The target was a DUF2442 domain-containing protein from Pseudomonadota.

Target sequence: MFYIKTIEPNAANYSIKITFSDNVTIIADFKELLEKGVMIALKNPATFNQVQIGHKGRSILWPEQDIDFCADSLRLKFYSSQAA

Starting minibinder sequence: MTSQEAIDRFEEFIRTSDPSAETILRALAEARAAVTNPKVDNRFDHGIEYVSIAAEAGLFSPAHQHRKFRRVIRRLRRELQ

Folding the sequences together gives this model.
């Protein structure tokens, strides 16, 4: 089971650099997702930069917007993209 | 059923299962239909849209949703008071 150790949001391109407990680093790219519905609220750079590491490193979240993503889902989607 | 009963049913559902996106969307829609408080309505609508979008993007995780929706439910109960 992997835990998120650090996150580095970059609001200029709507990505988050995520480092996991095994020191694997991914770039989670939210550009496309942030054009859709409730996710649009995250396009404000100040809001995007407020992303937090969730309980025991098992997620990232924006608590005021009720938006969060599981660490495993992020890794599966974006690490697989990198490895392909 | 009352707004409180709808929220309690939804909370029990997410506590006891790892529902698919389709199943949790159905549960959210049922709870939304029972609620008559406009502030609460907006939060259910937000949740429905979130699940739909996250699932399509491959970022929906049933196992994680338990913690997320517990937080949402706590906020909803506070707003009903």
């Amino acid at each position: 089971m992997f835990y998120i150790k650090t996150i580095e949001p970059n609001a200029a391109n709507y990505s988050i650099k995520i480092t996991f407990s095994d020191n694997v680093t991914i770039i989670a790219d939210f550009k496309e997702l942030l054009e859709k519905g409730v996710m649009i609220a995250l396009k404000n750079p100040a809001t995007f930069n407020q992303v937090q590491i969730g309980h025991k490193g098992r997620s990232i979240l924006w608590p005021e917007q009720d938006i969060d993503f599981c660490a495993d889902s992020l890794r599966l989607k974006f690490y697989s993209s990198q490895a392909a | 059923m009352t707004s409180q009963e709808a929220i309690d049913r939804f909370e029990e559902f997410i506590r006891t299962s790892d529902p698919s996106a389709e199943t949790i969307l159905r549960a959210l829609a049922e709870a939304r239909a029972a609620v008559t408080n406009p502030k609460v309505d907006n939060r259910f609508d937000h949740g429905i849209e979130y699940v739909s979008i996250a699932a399509e993007a491959g970022l929906f995780s049933p196992a994680h949703q338990h913690r997320k929706f517990r937080r949402v439910i706590r906020r909803l109960r506070r707003e009903l008071q």

Nothing was measured in a lab: every structure and outcome here was computed.

Grafting alanine 63 to glutamate and lysine 68 to histidine onto the starting binder improved its predicted grip. Glu63 just reached the target's Arg58, where alanine had made no lasting contact. His68 gave up lysine's salt bridge to the target's Asp68 but hydrogen-bonded to it and lay against both it and Asp66. Neither replacement could be credited alone, and the pair became the template.

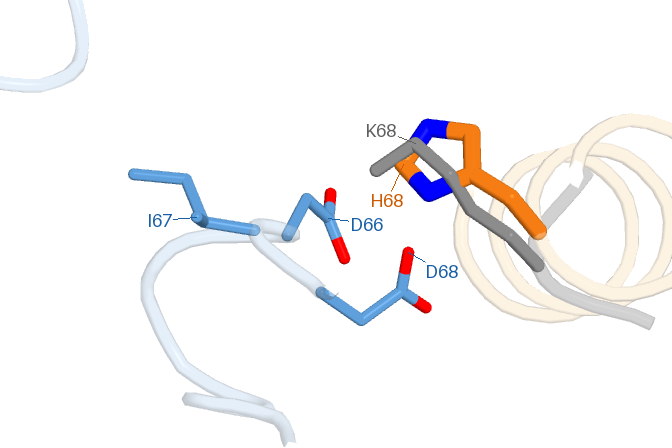
Lysine 68 to histidine beside the target's Asp66, Ile67 and Asp68, with the old side chain gray, the new one orange and target residues blue. The close-ups each come from a single predicted structure, whose polar contacts are dashed; some don't hold up in repeat predictions, and the text doesn't count them.

On the next prediction, changing tyrosine 50 to leucine made binding weaker. In the binder's third helix, Tyr50 had rested on the target's Met39 and Ile67 and hydrogen-bonded to Asp68. Leucine, shorter and without a polar group, kept only Ile67. The template kept tyrosine.

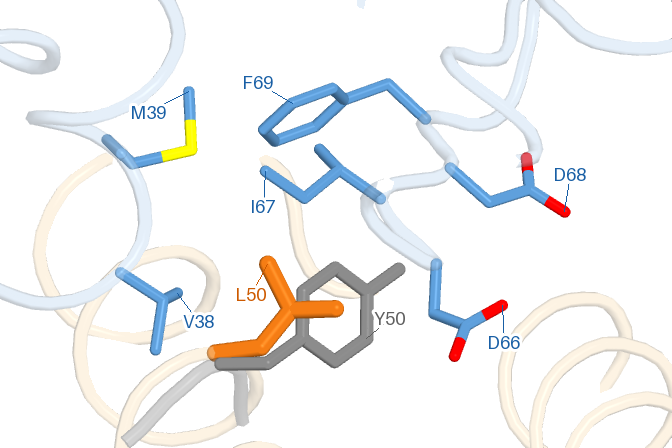
Tyrosine 50 to leucine near the target's Met39, Ile67 and Asp68.

According to the prediction, the glycine 47 to asparagine design bound better than the template and replaced it. Glycine had made no steady contact, while asparagine grazed the target's Asp66. So light a touch explained little, though removing a flexible glycine may also have steadied the third helix.

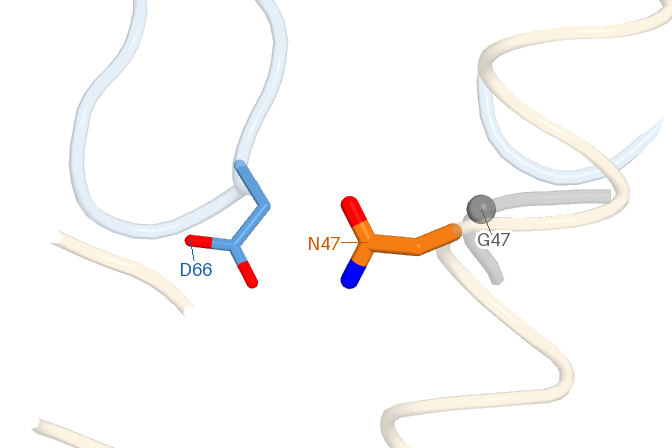
Glycine 47 to asparagine beside the target's Asp66.

Together, alanine 54 to glycine, arginine 67 to lysine and arginine 75 to phenylalanine seemed to diminish modelled affinity greatly, and were dropped. Gly54 lost alanine's light touch on the target's Met39 and Phe69, and Lys67 left the target's His55 for Asp68. Phe75 replaced none of arginine's salt bridges to the target's Glu64 and Asp66. Losing that charge pairing was a plausible cause, though it was not isolated.

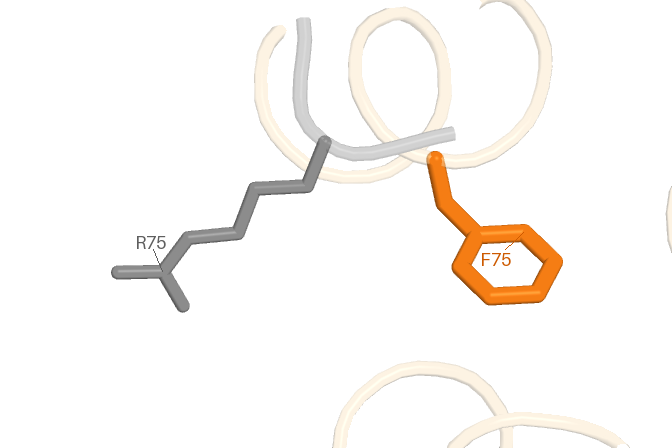
Arginine 75 to phenylalanine, with the old binder laid onto the new pose and no target residue close enough to draw.

With serine 61 to glycine, predicted affinity was similar to the template's. This loop serine had leaned on the target's Cys70, whereas glycine only brushed Cys70 and Ser73. The serine contact apparently mattered little here, and the template was unchanged.

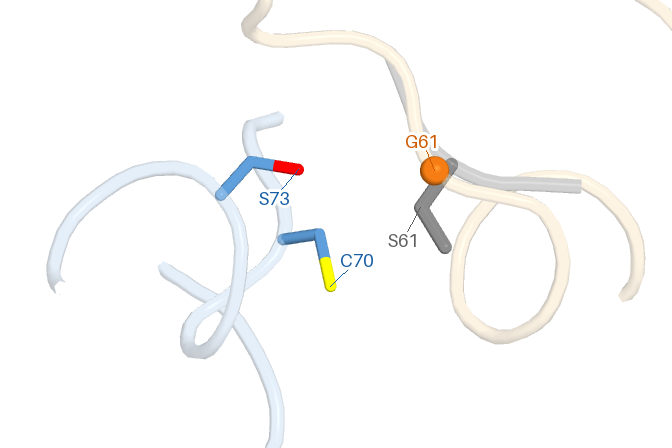
Serine 61 to glycine near the target's Cys70 and Ser73.

Introducing alanine 54 to proline loosened the computed grip sharply, so alanine stayed. Proline pressed more closely on the target's Met39 and Phe69, but the binder's Tyr50 lost Met39 and its bond to the Asp68 backbone. Proline cannot donate a helical backbone hydrogen bond, so it probably distorted the helix carrying both residues.

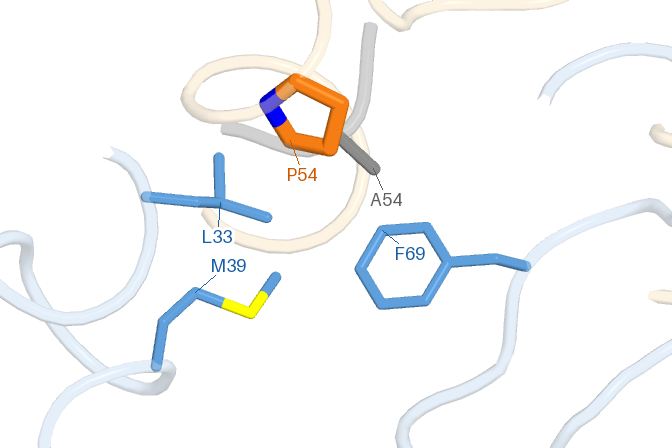
Alanine 54 to proline near the target's Leu33, Met39 and Phe69.

Changing tyrosine 50 to arginine was predicted to make binding weaker and was not kept. Arginine formed a salt bridge with the target's Asp68 but abandoned the ring's packing against Met39 and Ile67. A charge pair apparently could not make up for uncovering that hydrophobic patch.

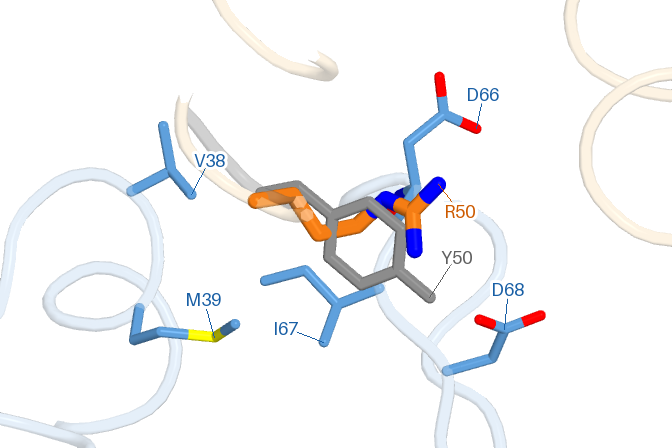
Tyrosine 50 to arginine near the target's Met39, Ile67 and Asp68.

The tyrosine 50 to histidine design also bound worse than the template in the prediction and was set aside. Histidine still touched the target's Met39 and Ile67, still bonded to the Asp68 backbone, and added Phe69. These contacts did not explain the loss; perhaps the smaller, more polar ring suited the patch less well.

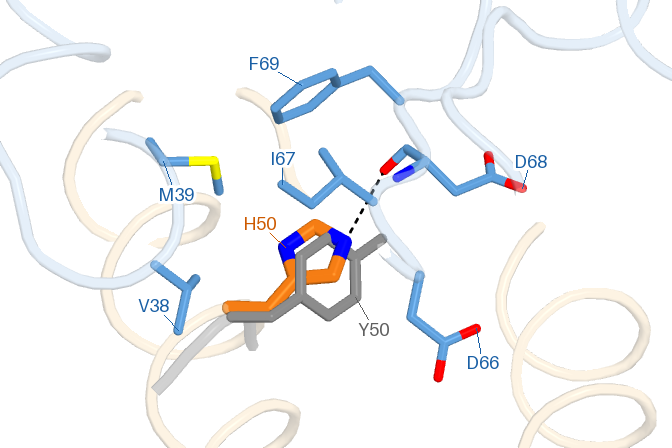
Tyrosine 50 to histidine among the target's Met39, Ile67, Asp68 and Phe69.

Aspartate 41 to glutamine with phenylalanine 60 to leucine seemed to leave predicted affinity intact. The binder's position 41 made no steady contact either way. In the loop, Leu60 formed a backbone hydrogen bond to the target's Ser73, which phenylalanine had only skimmed. That brought no clear benefit, and neither replacement was kept.

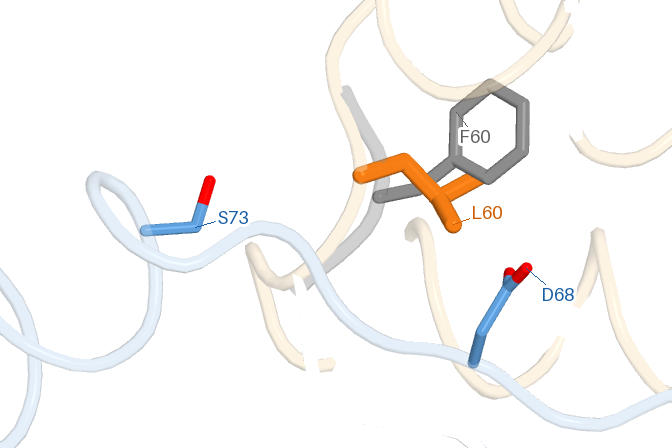
Phenylalanine 60 to leucine near the target's Asp68 and Ser73.

For asparagine 47 to aspartate with arginine 71 to methionine, computed affinity was lower, and the template stood. Asp47 lost asparagine's touch on the target's Asp66, perhaps through repulsion between like charges. Met71 lost arginine's salt bridge to the target's Asp68. Both made the binder more negative opposite an acidic strand, and either could have been responsible.

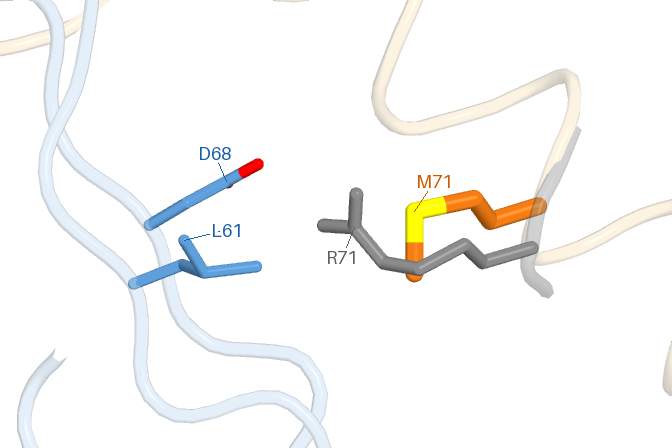
Arginine 71 to methionine near the target's Leu61 and Asp68.

Placing alanine 54 to lysine on the template loosened its predicted grip, and it was discarded. Lysine gained a salt bridge to the target's Asp68 and packed against Phe69, while the binder's Tyr50 stopped packing against Asp68. Alongside the glycine and proline designs, this suggested a position suited to a small, helix-favoring residue.

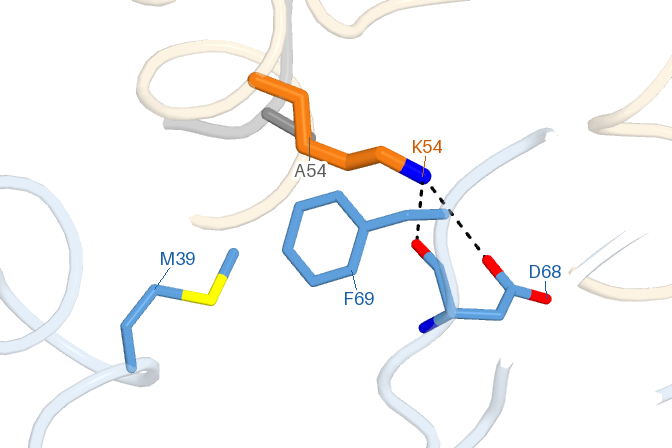
Alanine 54 to lysine near the target's Met39, Asp68 and Phe69.

Combining histidine 46 to glutamine, phenylalanine 60 to histidine and histidine 68 to asparagine made predicted binding far weaker, and none was retained. In the template, His46 had met the target's Val38 and the Gln65 backbone, Phe60 had skimmed Ser73, and His68 had covered Asp66 and Asp68. The new design could not be placed reliably on the target, so its contacts offered no explanation.

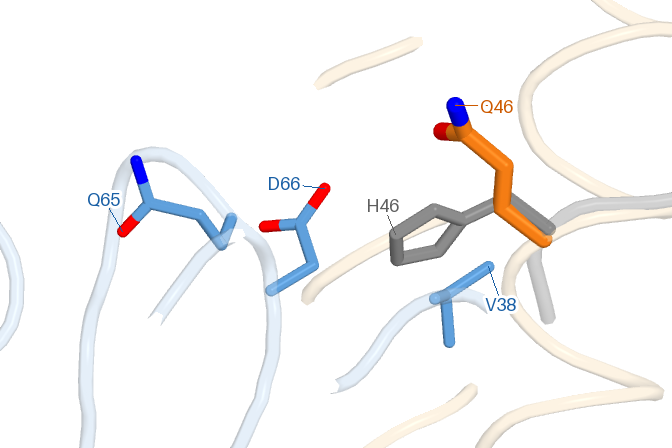
Histidine 46 to glutamine near the target's Val38, Gln65 and Asp66.

The histidine 68 to tyrosine design was predicted to bind worse than the template, so histidine remained. Tyrosine preserved the packing against the target's Asp66 and Asp68 and added a bond to the Asp66 backbone. The binder's His64 lost its bond to the target's Arg58, but that also happened in designs that fared no worse, leaving the cause unclear.

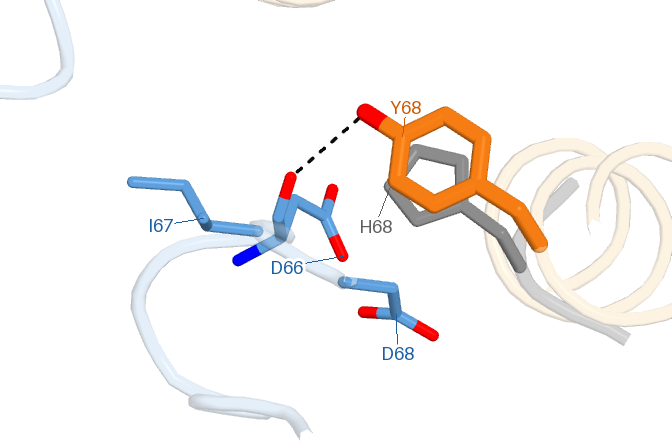
Histidine 68 to tyrosine beside the target's Asp66, Ile67 and Asp68.

Serine 3 to aspartate, lysine 39 to arginine and tyrosine 50 to phenylalanine together seemed to enhance modelled affinity, and gave the new template. The first two positions made no steady target contact before or after. Phe50 lost the bond to the target's Asp68 backbone but kept tyrosine's packing and added Phe69. The hydroxyl thus looked dispensable, although the gain belonged to the trio.

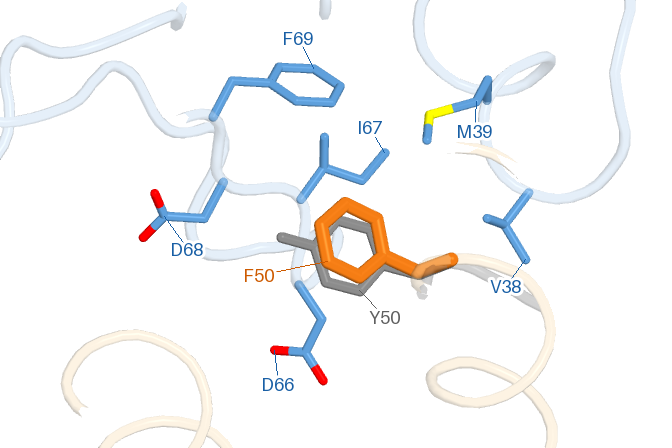
Tyrosine 50 to phenylalanine among the target's Met39, Ile67, Asp68 and Phe69.

With phenylalanine 50 to tyrosine, phenylalanine 60 to leucine and arginine 70 to leucine, predicted affinity was higher, and all were carried forward. Tyr50 traded the target's Phe69 for its former bond to the Asp68 backbone, and the binder's position 70 stayed out of contact. Leu60 again bonded through its backbone to the target's Ser73, while the binder's Leu59 paired backbones with Cys70. Both loop bonds had appeared earlier without a gain, so they could not alone explain this one.

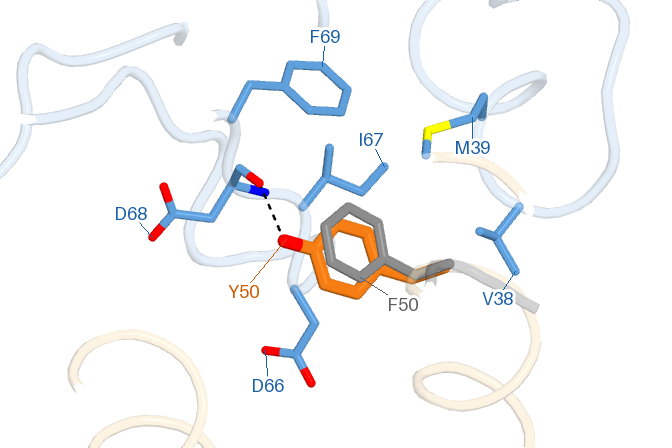
Phenylalanine 50 to tyrosine among the target's Met39, Ile67, Asp68 and Phe69.

Grafting on arginine 43 to serine, histidine 64 to arginine and arginine 75 to tryptophan greatly loosened the computed grip, and the template stood. Ser43 and Trp75 each forfeited a salt bridge to the target's Asp66. Arg64 paired with the target's Asp68 and reached Arg58 and Ser59, but lost histidine's bonds to the Asp68 and Phe69 backbone. Stripping two positive partners from Asp66 probably contributed.

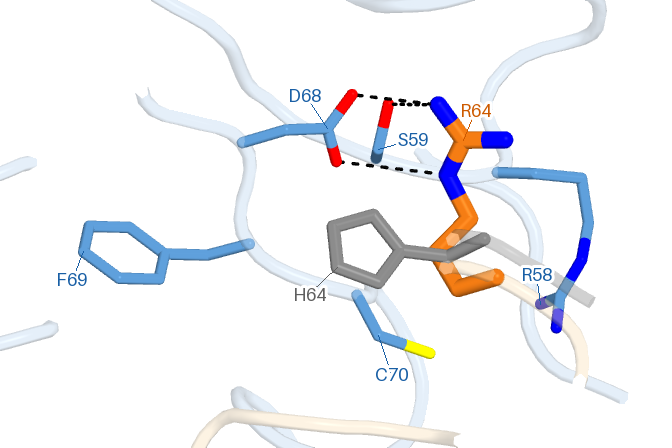
Histidine 64 to arginine near the target's Arg58, Ser59, Asp68, Phe69 and Cys70.

On this prediction, serine 61 to glycine made binding stronger, and it joined the template. As before, serine's packing on the target's Cys70 gave way to a faint touch. Elsewhere, the binder's Glu63 settled against the target's Arg58, and its Arg67 bonded to His55. Glycine's flexibility may have eased the revised loop, which would explain why the same replacement had been neutral in an earlier setting.

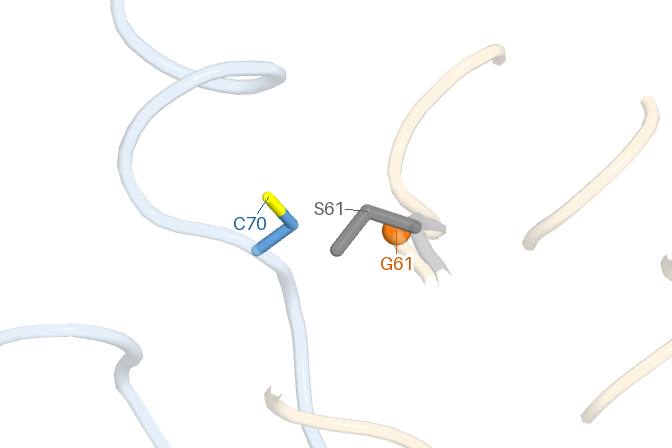
Serine 61 to glycine beside the target's Cys70.

According to the prediction, the design with leucine 59 to phenylalanine and glutamate 63 to lysine bound far worse than the template, and it was dropped. Phe59 kept leucine's contacts with the target's Phe69, Leu74 and Lys77 and added Phe30, Leu33 and Phe78, but lost the backbone pairing with Cys70. Lys63 gave up the salt bridge to the target's Arg58. Either a displaced loop or the reversed charge could have outweighed the extra packing.

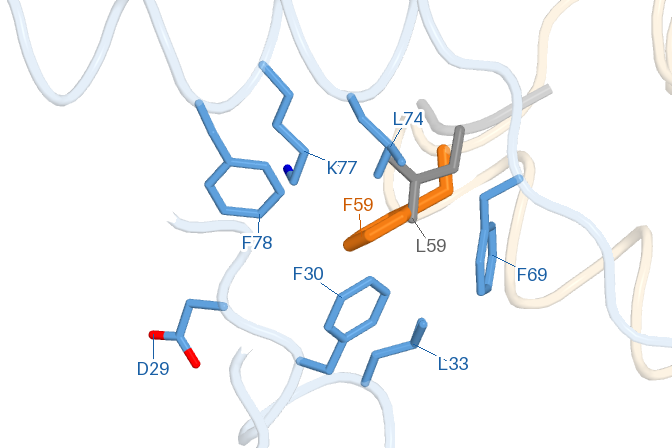
Leucine 59 to phenylalanine among the target's Phe30, Leu33, Phe69, Leu74, Lys77 and Phe78.

Asparagine 47 to leucine, glutamate 49 to aspartate and leucine 60 to valine seemed to diminish predicted affinity greatly, and none was kept. Leu47 could not make the hydrogen bond that asparagine had by then formed with the target's Asp66. The shorter Asp49 held the target's Val38 but lost Gly37, and Val60 kept the backbone bond to Ser73. The shares of the loss could not be separated.

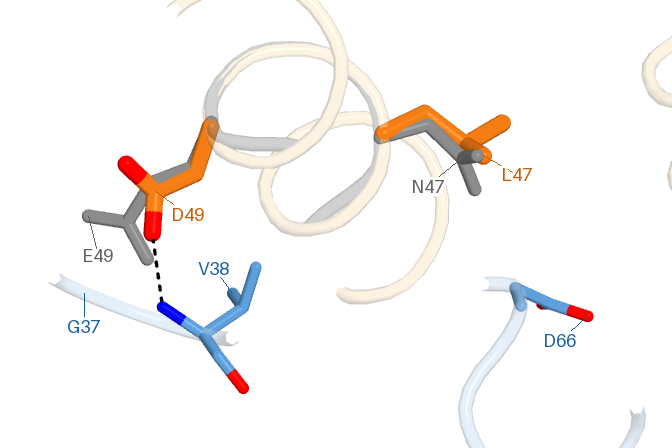
Glutamate 49 to aspartate and asparagine 47 to leucine near the target's Gly37, Val38 and Asp66.

The best design overall was the template that took up Gly61, which was predicted to bind far better than the start, with a confidently modelled interface. It also carried the replacements Asp3, Arg39, Asn47, Leu60, Glu63, His68 and Leu70.

Final sequence: MTDQEAIDRFEEFIRTSDPSAETILRALAEARAAVTNPRVDNRFDHNIEYVSIAAEAGLLGPEHQHRHFLRVIRRLRRELQ

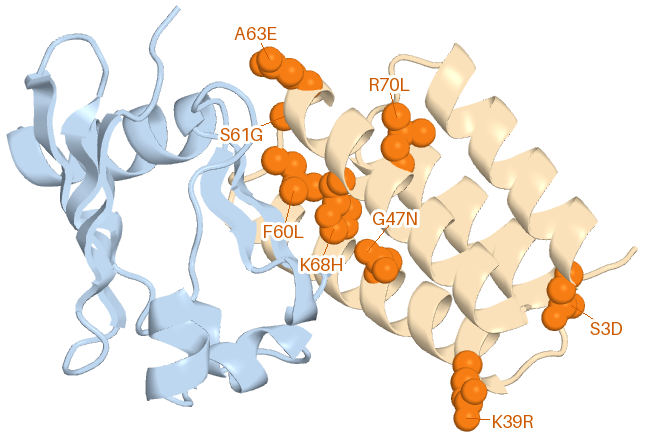
The final complex, with the target pale blue, the binder pale orange and side chains that differ from the start as orange spheres.

The predictions favored a binder that covered the target's hydrophobic patch around Met39, Ile67 and Phe69 with tyrosine or phenylalanine at position 50, flanked by Ile53 and a small Ala54. They favored positive or hydrogen-bonding partners for the target's acidic Asp66 and Asp68: arginines at binder positions 43, 71 and 75, asparagine at 47 and histidines at 64 and 68. At the edges, the binder's His46 and Glu49 held the target's Val38, and its Glu63 faced Arg58. In the loop, the preferred arrangement was Leu59 against the target's Phe69 and Leu74, backbone bonds to Cys70 and Ser73, and glycine at 61. Many of these preferences rested on grouped replacements or on contacts alone.

The predictions most clearly disfavored leucine, arginine or histidine at binder position 50, proline or lysine at 54, and tyrosine at 68. Designs that removed the arginines facing the target's aspartates also fared worse, and extra contacts alone did not ensure better predicted binding.